# Mutations in a nanobody designed against a Hydrogenophaga Hpt domain

The target is an Hpt domain-containing protein from an unclassified Hydrogenophaga.

Target sequence: MNPTTLRPSSAEADTWPELPDIDTAAARQCCGDSLELFKRLLGLLQKNYGGWSEQWLLATSTGHASDKAALCASLHKLRGSAGLMGAYRLALVAGQVEQSLKEDQEQPQAAVQRVGDVLHSLLVQIGAWQASVQASGG

Starting nanobody, numbered sequentially along the chain: QVKLEESGGGLVQAGGSLRLSCAASGRDISTYIMGWFRQTPGKERELVAAIGGLGGRTHYADSVKGRFTISRDNAKSTVYLQMNSLKPEDTAVYYCAAFSGRTSALYWGPGTQVTVSS

This is the structural model for those sequences.
């Protein structure tokens, strides 16, 4: 076992991450126990959704009604992507917000902020894990 | 493909003014939603102001209402942010953004530093 100054073992570098907002058991099931597929899904989330909050804050800022339908479609896709990697809180919030928007229970900018906060937290967790793996030779 | 480039940033004393410009090239941006975001170290980018395409509706963050004005000149493919009564808390990197509702494409400029000294 590594004391405070030792590097993680190679088994830890090859193990699934323990991220607060990812259900690892669900992620392993969705990825067929392939850590390489899971890493690829995390990378795609970063690539495809890294700017999601800014995009939709800007798009909804002028109040056009067509932006709500497009936002709901984007939330539907985000919910699906989150589900594939076990990002249960993101999937839950994206689904709740999609429903609230369809029922006119929430303003689009507030909806974007709520989902964006959860998404940002997950992206930070992923980035921190990736940096940790890089430092260990990962 | 749209290329955005900000200018007009710099150092200014509190109470002063700056005008940021964002020049766009590559495509006609007249129908895009244009905006200014700002970011301080350790924080998420914050939407400061936005202006719609045709029709020109504007939006402002509460923290800048009454002090900042966004405008656009579609003939010059340029978006402006007039910043008056600047405060030290306005210190940030300011980014121009362009969003096409038709293609769902989002474009960013490289950013310009604004520093407001007390």

All structures and outcomes described here are computed, and none has been measured in the laboratory.

## L106H

L106, in the nanobody's CDR3, packs against Q55 on a target helix. Relative to the starting design, L106H weakens the predicted interaction, and leucine stays. The model cannot place the variant reliably, so its contacts are unknown. A flat, polar imidazole may cover the glutamine less well than a branched hydrocarbon does.

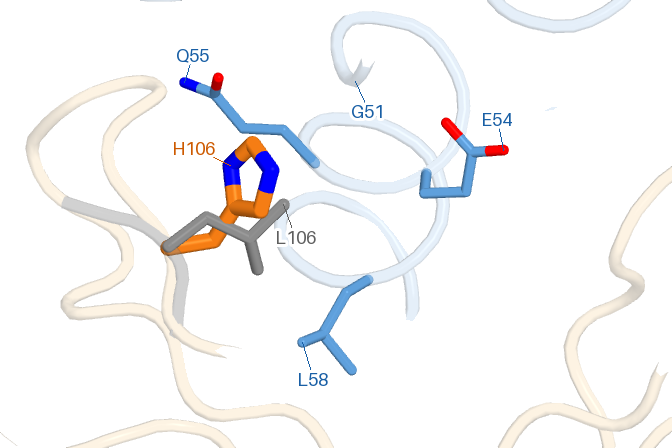
L106H overlaid on the earlier pose near target E54, Q55 and L58, with the old side chain gray, the new one orange and target residues blue. Dashes in these pictures mark polar contacts in a single prediction; the discussion ignores those that don't recur across predictions.

## I33T

I33, in CDR1, rests on target L58 and A59. Our model suggests that I33T enhances recognition, and the variant becomes the current lead. Threonine keeps only L58, but nanobody F99 now reaches target W56, and the backbone of nanobody S104 hydrogen bonds to target Q55. The smaller, still β-branched residue may let CDR3 settle closer to the helix.

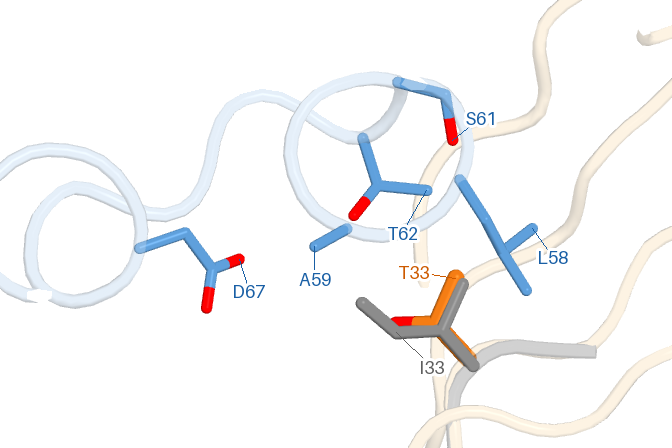
I33T beside target L58, A59 and T62.

## A97I and F99T

In CDR3, A97 grazes target L58, while F99 spans Q55, W56, L58 and A59. The A97I/F99T variant is predicted to bind worse than the current lead and is set aside.

I97 packs against target L58, and nanobody R45 gains a salt bridge to target E54. However, T99 keeps only L58 and A59, and framework F37 loses L58. Removing the broad ring may cost more than the new contacts return, although the two mutations cannot be separated.

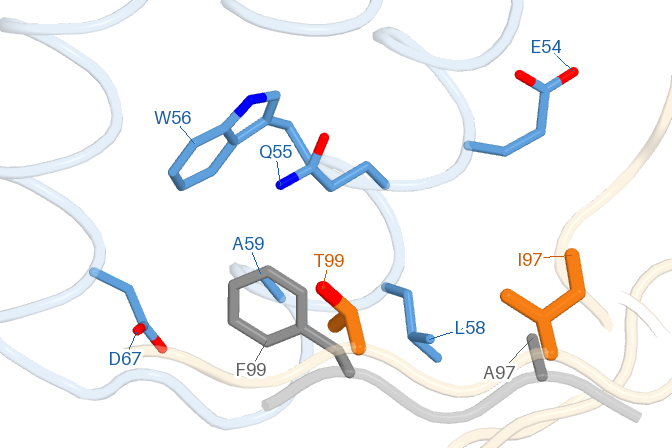
A97I and F99T near target Q55, W56, L58 and A59.

## L106D

L106D puts a carboxylate in place of the leucine lying on target Q55. The predicted interaction is far weaker than the current lead's, and the mutation is dropped. No dependable binding mode emerges. Aspartate plausibly gives up nonpolar packing while bringing negative charge close to target E54.

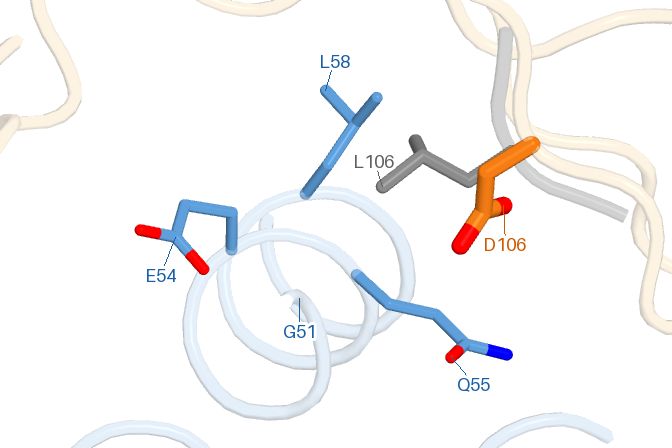
L106D overlaid on the earlier pose near target E54 and Q55.

## G52I and R57S

G52 and R57, both in CDR2, only brush T62 in a target loop. Our model suggests that G52I with R57S severely hinders recognition, so neither is kept. The complex is too uncertain for contacts to explain why. Isoleucine may restrict a backbone that favors glycine, or serine may be too short to reach the target.

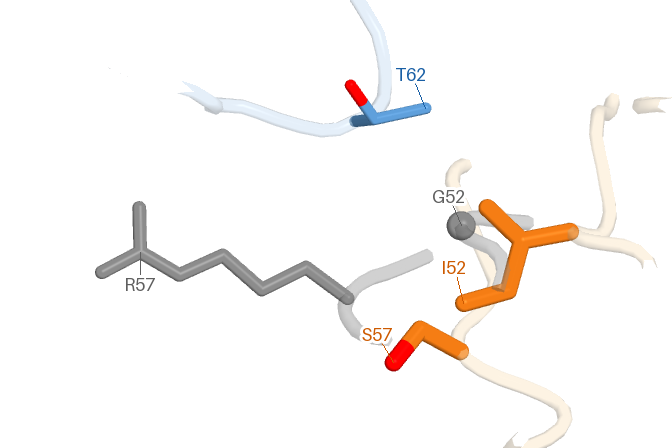
G52I and R57S beside target T62.

## R57T and F99L

This variant changes nanobody R57, at the fringe of target T62, and F99, which covers target Q55, W56, L58 and A59. The R57T/F99L pair is expected to bind worse, leaving the current lead in place.

The nanobody docks differently, with T57 against target G50 and L99 against target L57 and L58. Losing the aromatic ring may loosen the original arrangement, but R57T could also contribute.

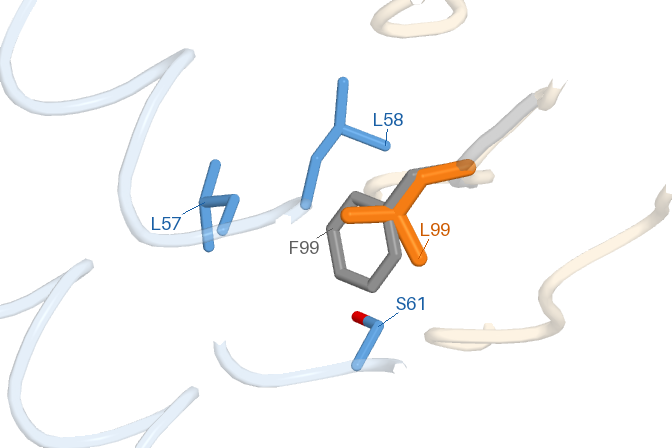
F99L near target L57, L58 and S61, with the earlier binder overlaid on the new pose.

## A50V and G52A

In CDR2, A50 lightly contacts target L58 and S61, and G52 skims T62. Relative to the current lead, A50V with G52A makes the predicted interaction much weaker, and both are discarded. The model settles on no convincing orientation. Valine may crowd the helix, or alanine may disturb the shape of CDR2.

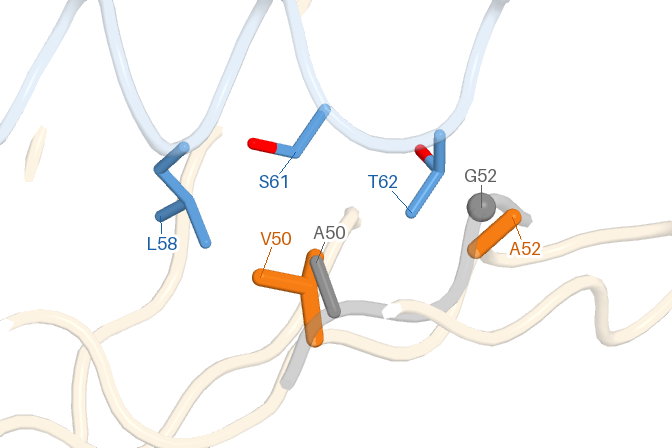
A50V and G52A near target L58, S61 and T62.

## F99W

F99W enlarges the CDR3 ring that lies over target Q55, W56, L58 and A59. Our model suggests that this greatly hinders recognition, and phenylalanine is retained. The variant has no trustworthy docked structure. Since this is its only change, the likely explanation is that the fused indole is too wide for the site.

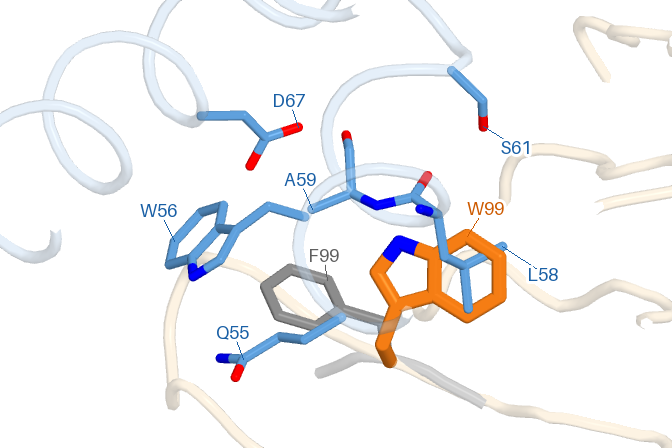
F99W overlaid on the earlier pose near target Q55, W56, L58 and A59.

## L54R and F99Y

Nanobody L54, in CDR2, has no persistent target contact, whereas F99 sits on the helix at Q55, W56, L58 and A59. The L54R/F99Y variant is predicted to bind better and becomes the current lead.

R54 also makes no lasting contact. Y99 keeps target Q55, L58 and A59 but not W56. Nanobody L106 extends to target E54, while the S104 hydrogen bond disappears. Tyrosine preserves the single ring and adds a hydroxyl that may suit the polar surroundings, but neither mutation can be credited alone.

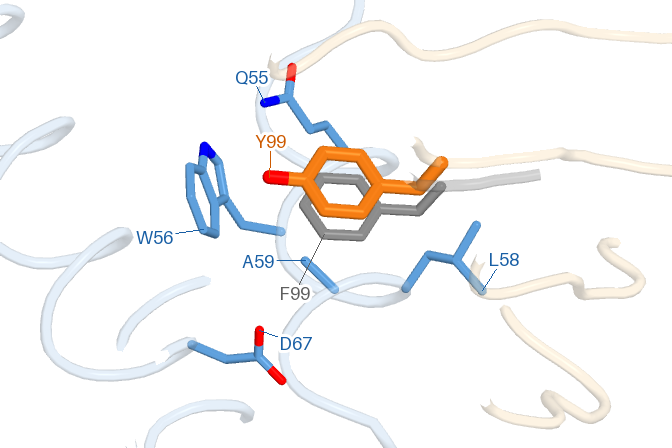
F99Y beside target Q55, W56, L58 and A59.

## T33P

T33 packs against target L58 from CDR1. Relative to the current lead, T33P weakens the predicted interaction sharply, so threonine remains. Proline contacts target T62 instead, and framework L47 also loses L58. Its rigid ring and missing backbone NH may distort the surface that cradles this target leucine.

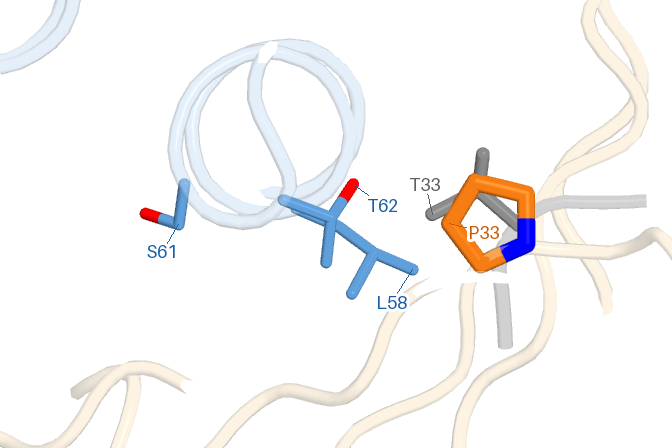
T33P near target L58, S61 and T62.

## G55D and R57K

In CDR2, G55 has no consistent target contact, and R57 now lies against target T62. Our model suggests that G55D with R57K enhances recognition, and both pass into the current lead.

K57 packs against T62 and hydrogen bonds to its backbone, and nanobody S104 regains its bond to target Q55. A flexible amine seems well suited to an exposed loop carbonyl. D55 stays off the target, though an indirect contribution cannot be excluded.

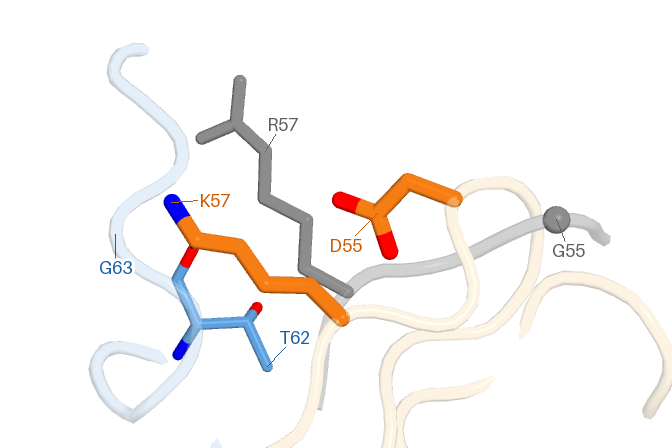
G55D and R57K near target T62 and G63.

## G52R and L106Y

Nanobody G52 grazes target T62, and L106 now covers both E54 and Q55. The G52R/L106Y variant is expected to bind worse than the current lead and is not adopted.

R52 packs against T62 and hydrogen bonds to its backbone, so a large residue can fit here. Y106 keeps only Q55, while nanobody R45 moves against target E54. Poorer packing at position 106 or the loss of glycine's flexibility may outweigh the added contacts.

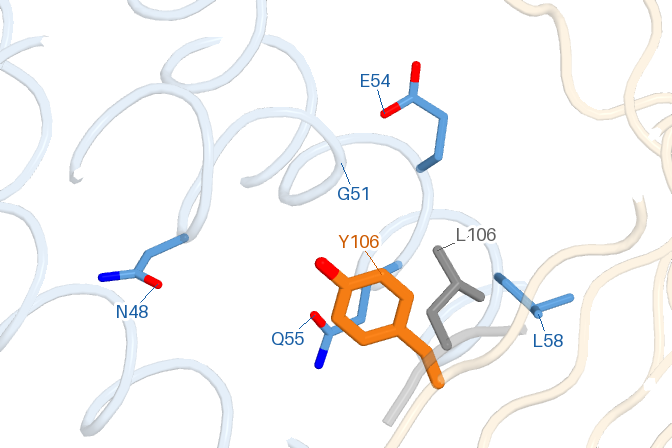
L106Y near target G51, E54, Q55 and L58.

## S100D

S100, in CDR3, makes no sustained contact with the target. S100D leaves the predicted interaction neither stronger nor weaker, and the current lead stands. Aspartate likewise stays clear, which probably explains why its charge is tolerated. Nanobody R54 gains packing with target H64 and a salt bridge to D67, without evident benefit.

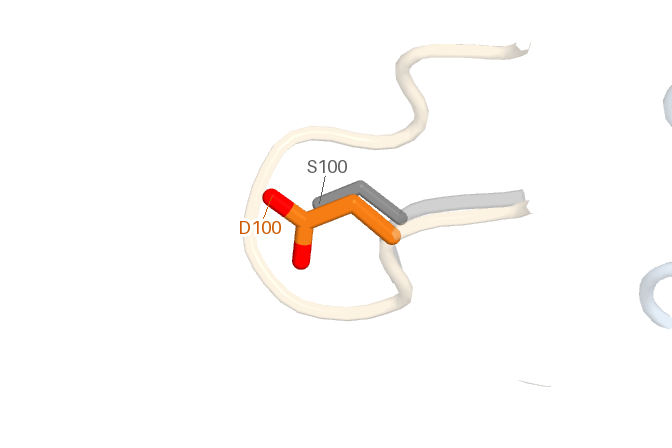
S100D, with no target residue near enough to be drawn.

## Y99R and L106R

Within CDR3, Y99 covers target Q55, L58 and A59, and L106 covers E54 and Q55. Our model suggests that Y99R with L106R strongly hinders recognition, and neither is carried forward. No credible complex is obtained. Although target E54 is acidic, two flexible cations are probably poor substitutes for nonpolar packing.

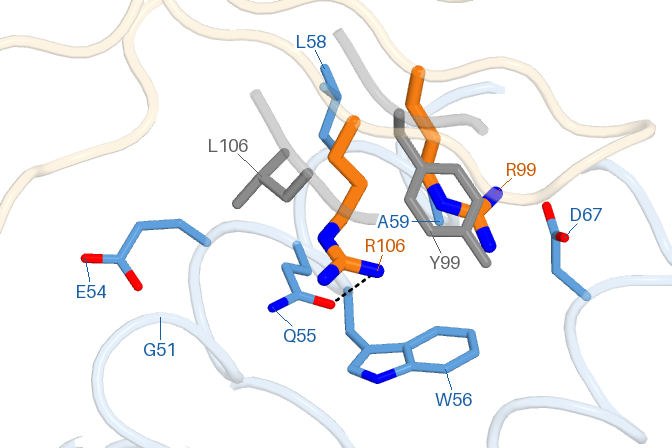
Y99R and L106R near target E54, Q55, L58 and A59.

## G35Y

G35, in CDR1, just touches target L58. The G35Y variant is predicted to bind far worse than the current lead, so glycine stays. Its position on the target cannot be resolved. The absence of a side chain likely leaves a hollow for L58, which tyrosine would fill.

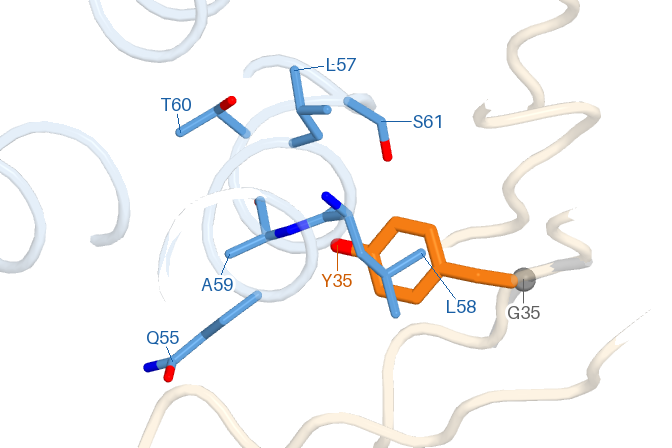
G35Y overlaid on the earlier pose near target L57, L58 and A59.

## T33E and L106A

Nanobody T33 rests on target L58, and L106 on E54 and Q55. Relative to the current lead, T33E with L106A weakens the predicted interaction, and the pair is dropped.

E33 keeps L58 and hydrogen bonds to target T62, but approaches the like-charged target D67. A106 retains only Q55, while nanobody Y99 regains target W56. Charge repulsion and reduced packing are both plausible causes.

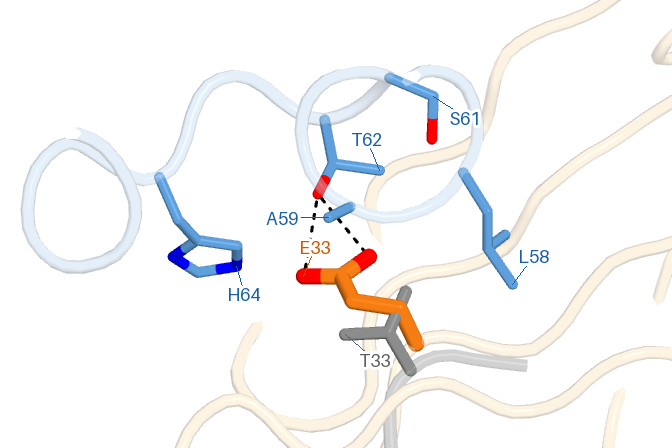
T33E near target L58, S61 and T62.

## S100D and S104N

In CDR3, S100 lies away from the target, and S104 bonds to target Q55 through its backbone. Our model suggests that S100D with S104N has little effect on recognition, so the current lead is kept. D100 remains out of contact and N104 preserves the hydrogen bond, as might be expected when only the main chain is involved.

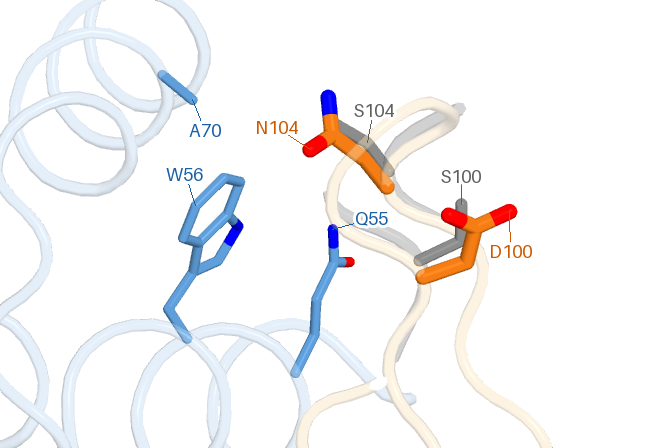
S100D and S104N, with target Q55, W56 and A70.

## G101S and S104N

G101, also in CDR3, has no regular target contact, while S104 supplies the backbone bond to target Q55. The G101S/S104N variant is predicted to bind about as well as the current lead and does not replace it. S101 merely brushes target D67, and N104 again keeps the bond. Both side chains appear peripheral to the interface.

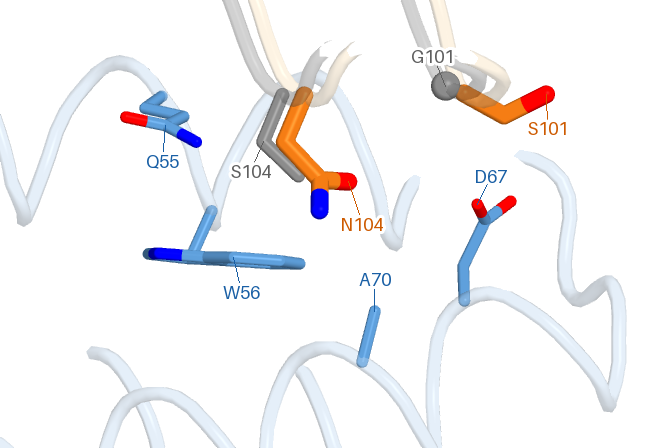
G101S and S104N near target Q55, W56 and D67.

## The final design

The best design carries I33T, L54R, G55D, R57K and F99Y. It is predicted to bind far better than the starting nanobody, although confidence in the modelled interface is only moderate.

Final sequence: QVKLEESGGGLVQAGGSLRLSCAASGRDISTYTMGWFRQTPGKERELVAAIGGRDGKTHYADSVKGRFTISRDNAKSTVYLQMNSLKPEDTAVYYCAAYSGRTSALYWGPGTQVTVSS

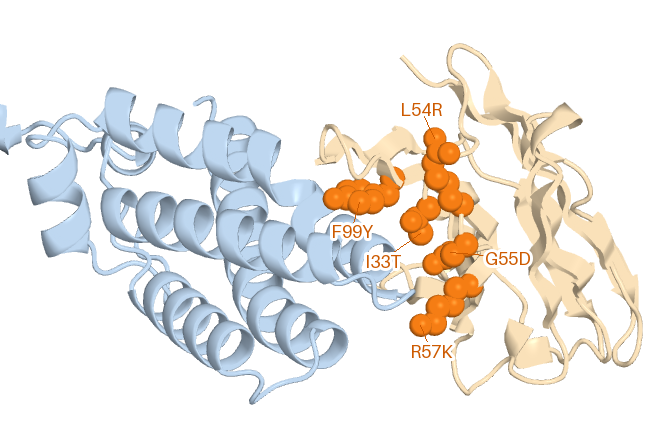
The whole final complex, with the target pale blue, the nanobody pale orange and side chains that differ from the start as orange spheres.

## What the target asks of a binder

The predictions favor close, largely nonpolar packing along the target helix at E54, Q55, L58 and A59. Target L58 is central, enclosed by nanobody T33, F37, L47 and Y99. The preferred residues are a small threonine at nanobody position 33, a single aromatic ring at 99 and leucine at 106, which joins F37 and W108 against target E54.

Polar contacts complete the modelled interface. Nanobody K57 bonds to the backbone of target T62, framework E44 to target H120, and the backbone at position 104 to target Q55, while nanobody H59 packs against target S61. Positions 100, 101 and 104 tolerate the small polar replacements tried.

The predictions disfavor tyrosine at nanobody position 35, proline at 33, tryptophan at 99, and histidine or aspartate at 106. Variants that replace G52, remove the ring at 99 or put an acid at 33 also fare worse, though each includes a second mutation. Extra hydrogen bonds and salt bridges do not reliably improve predicted binding, particularly when packing on the helix is lost.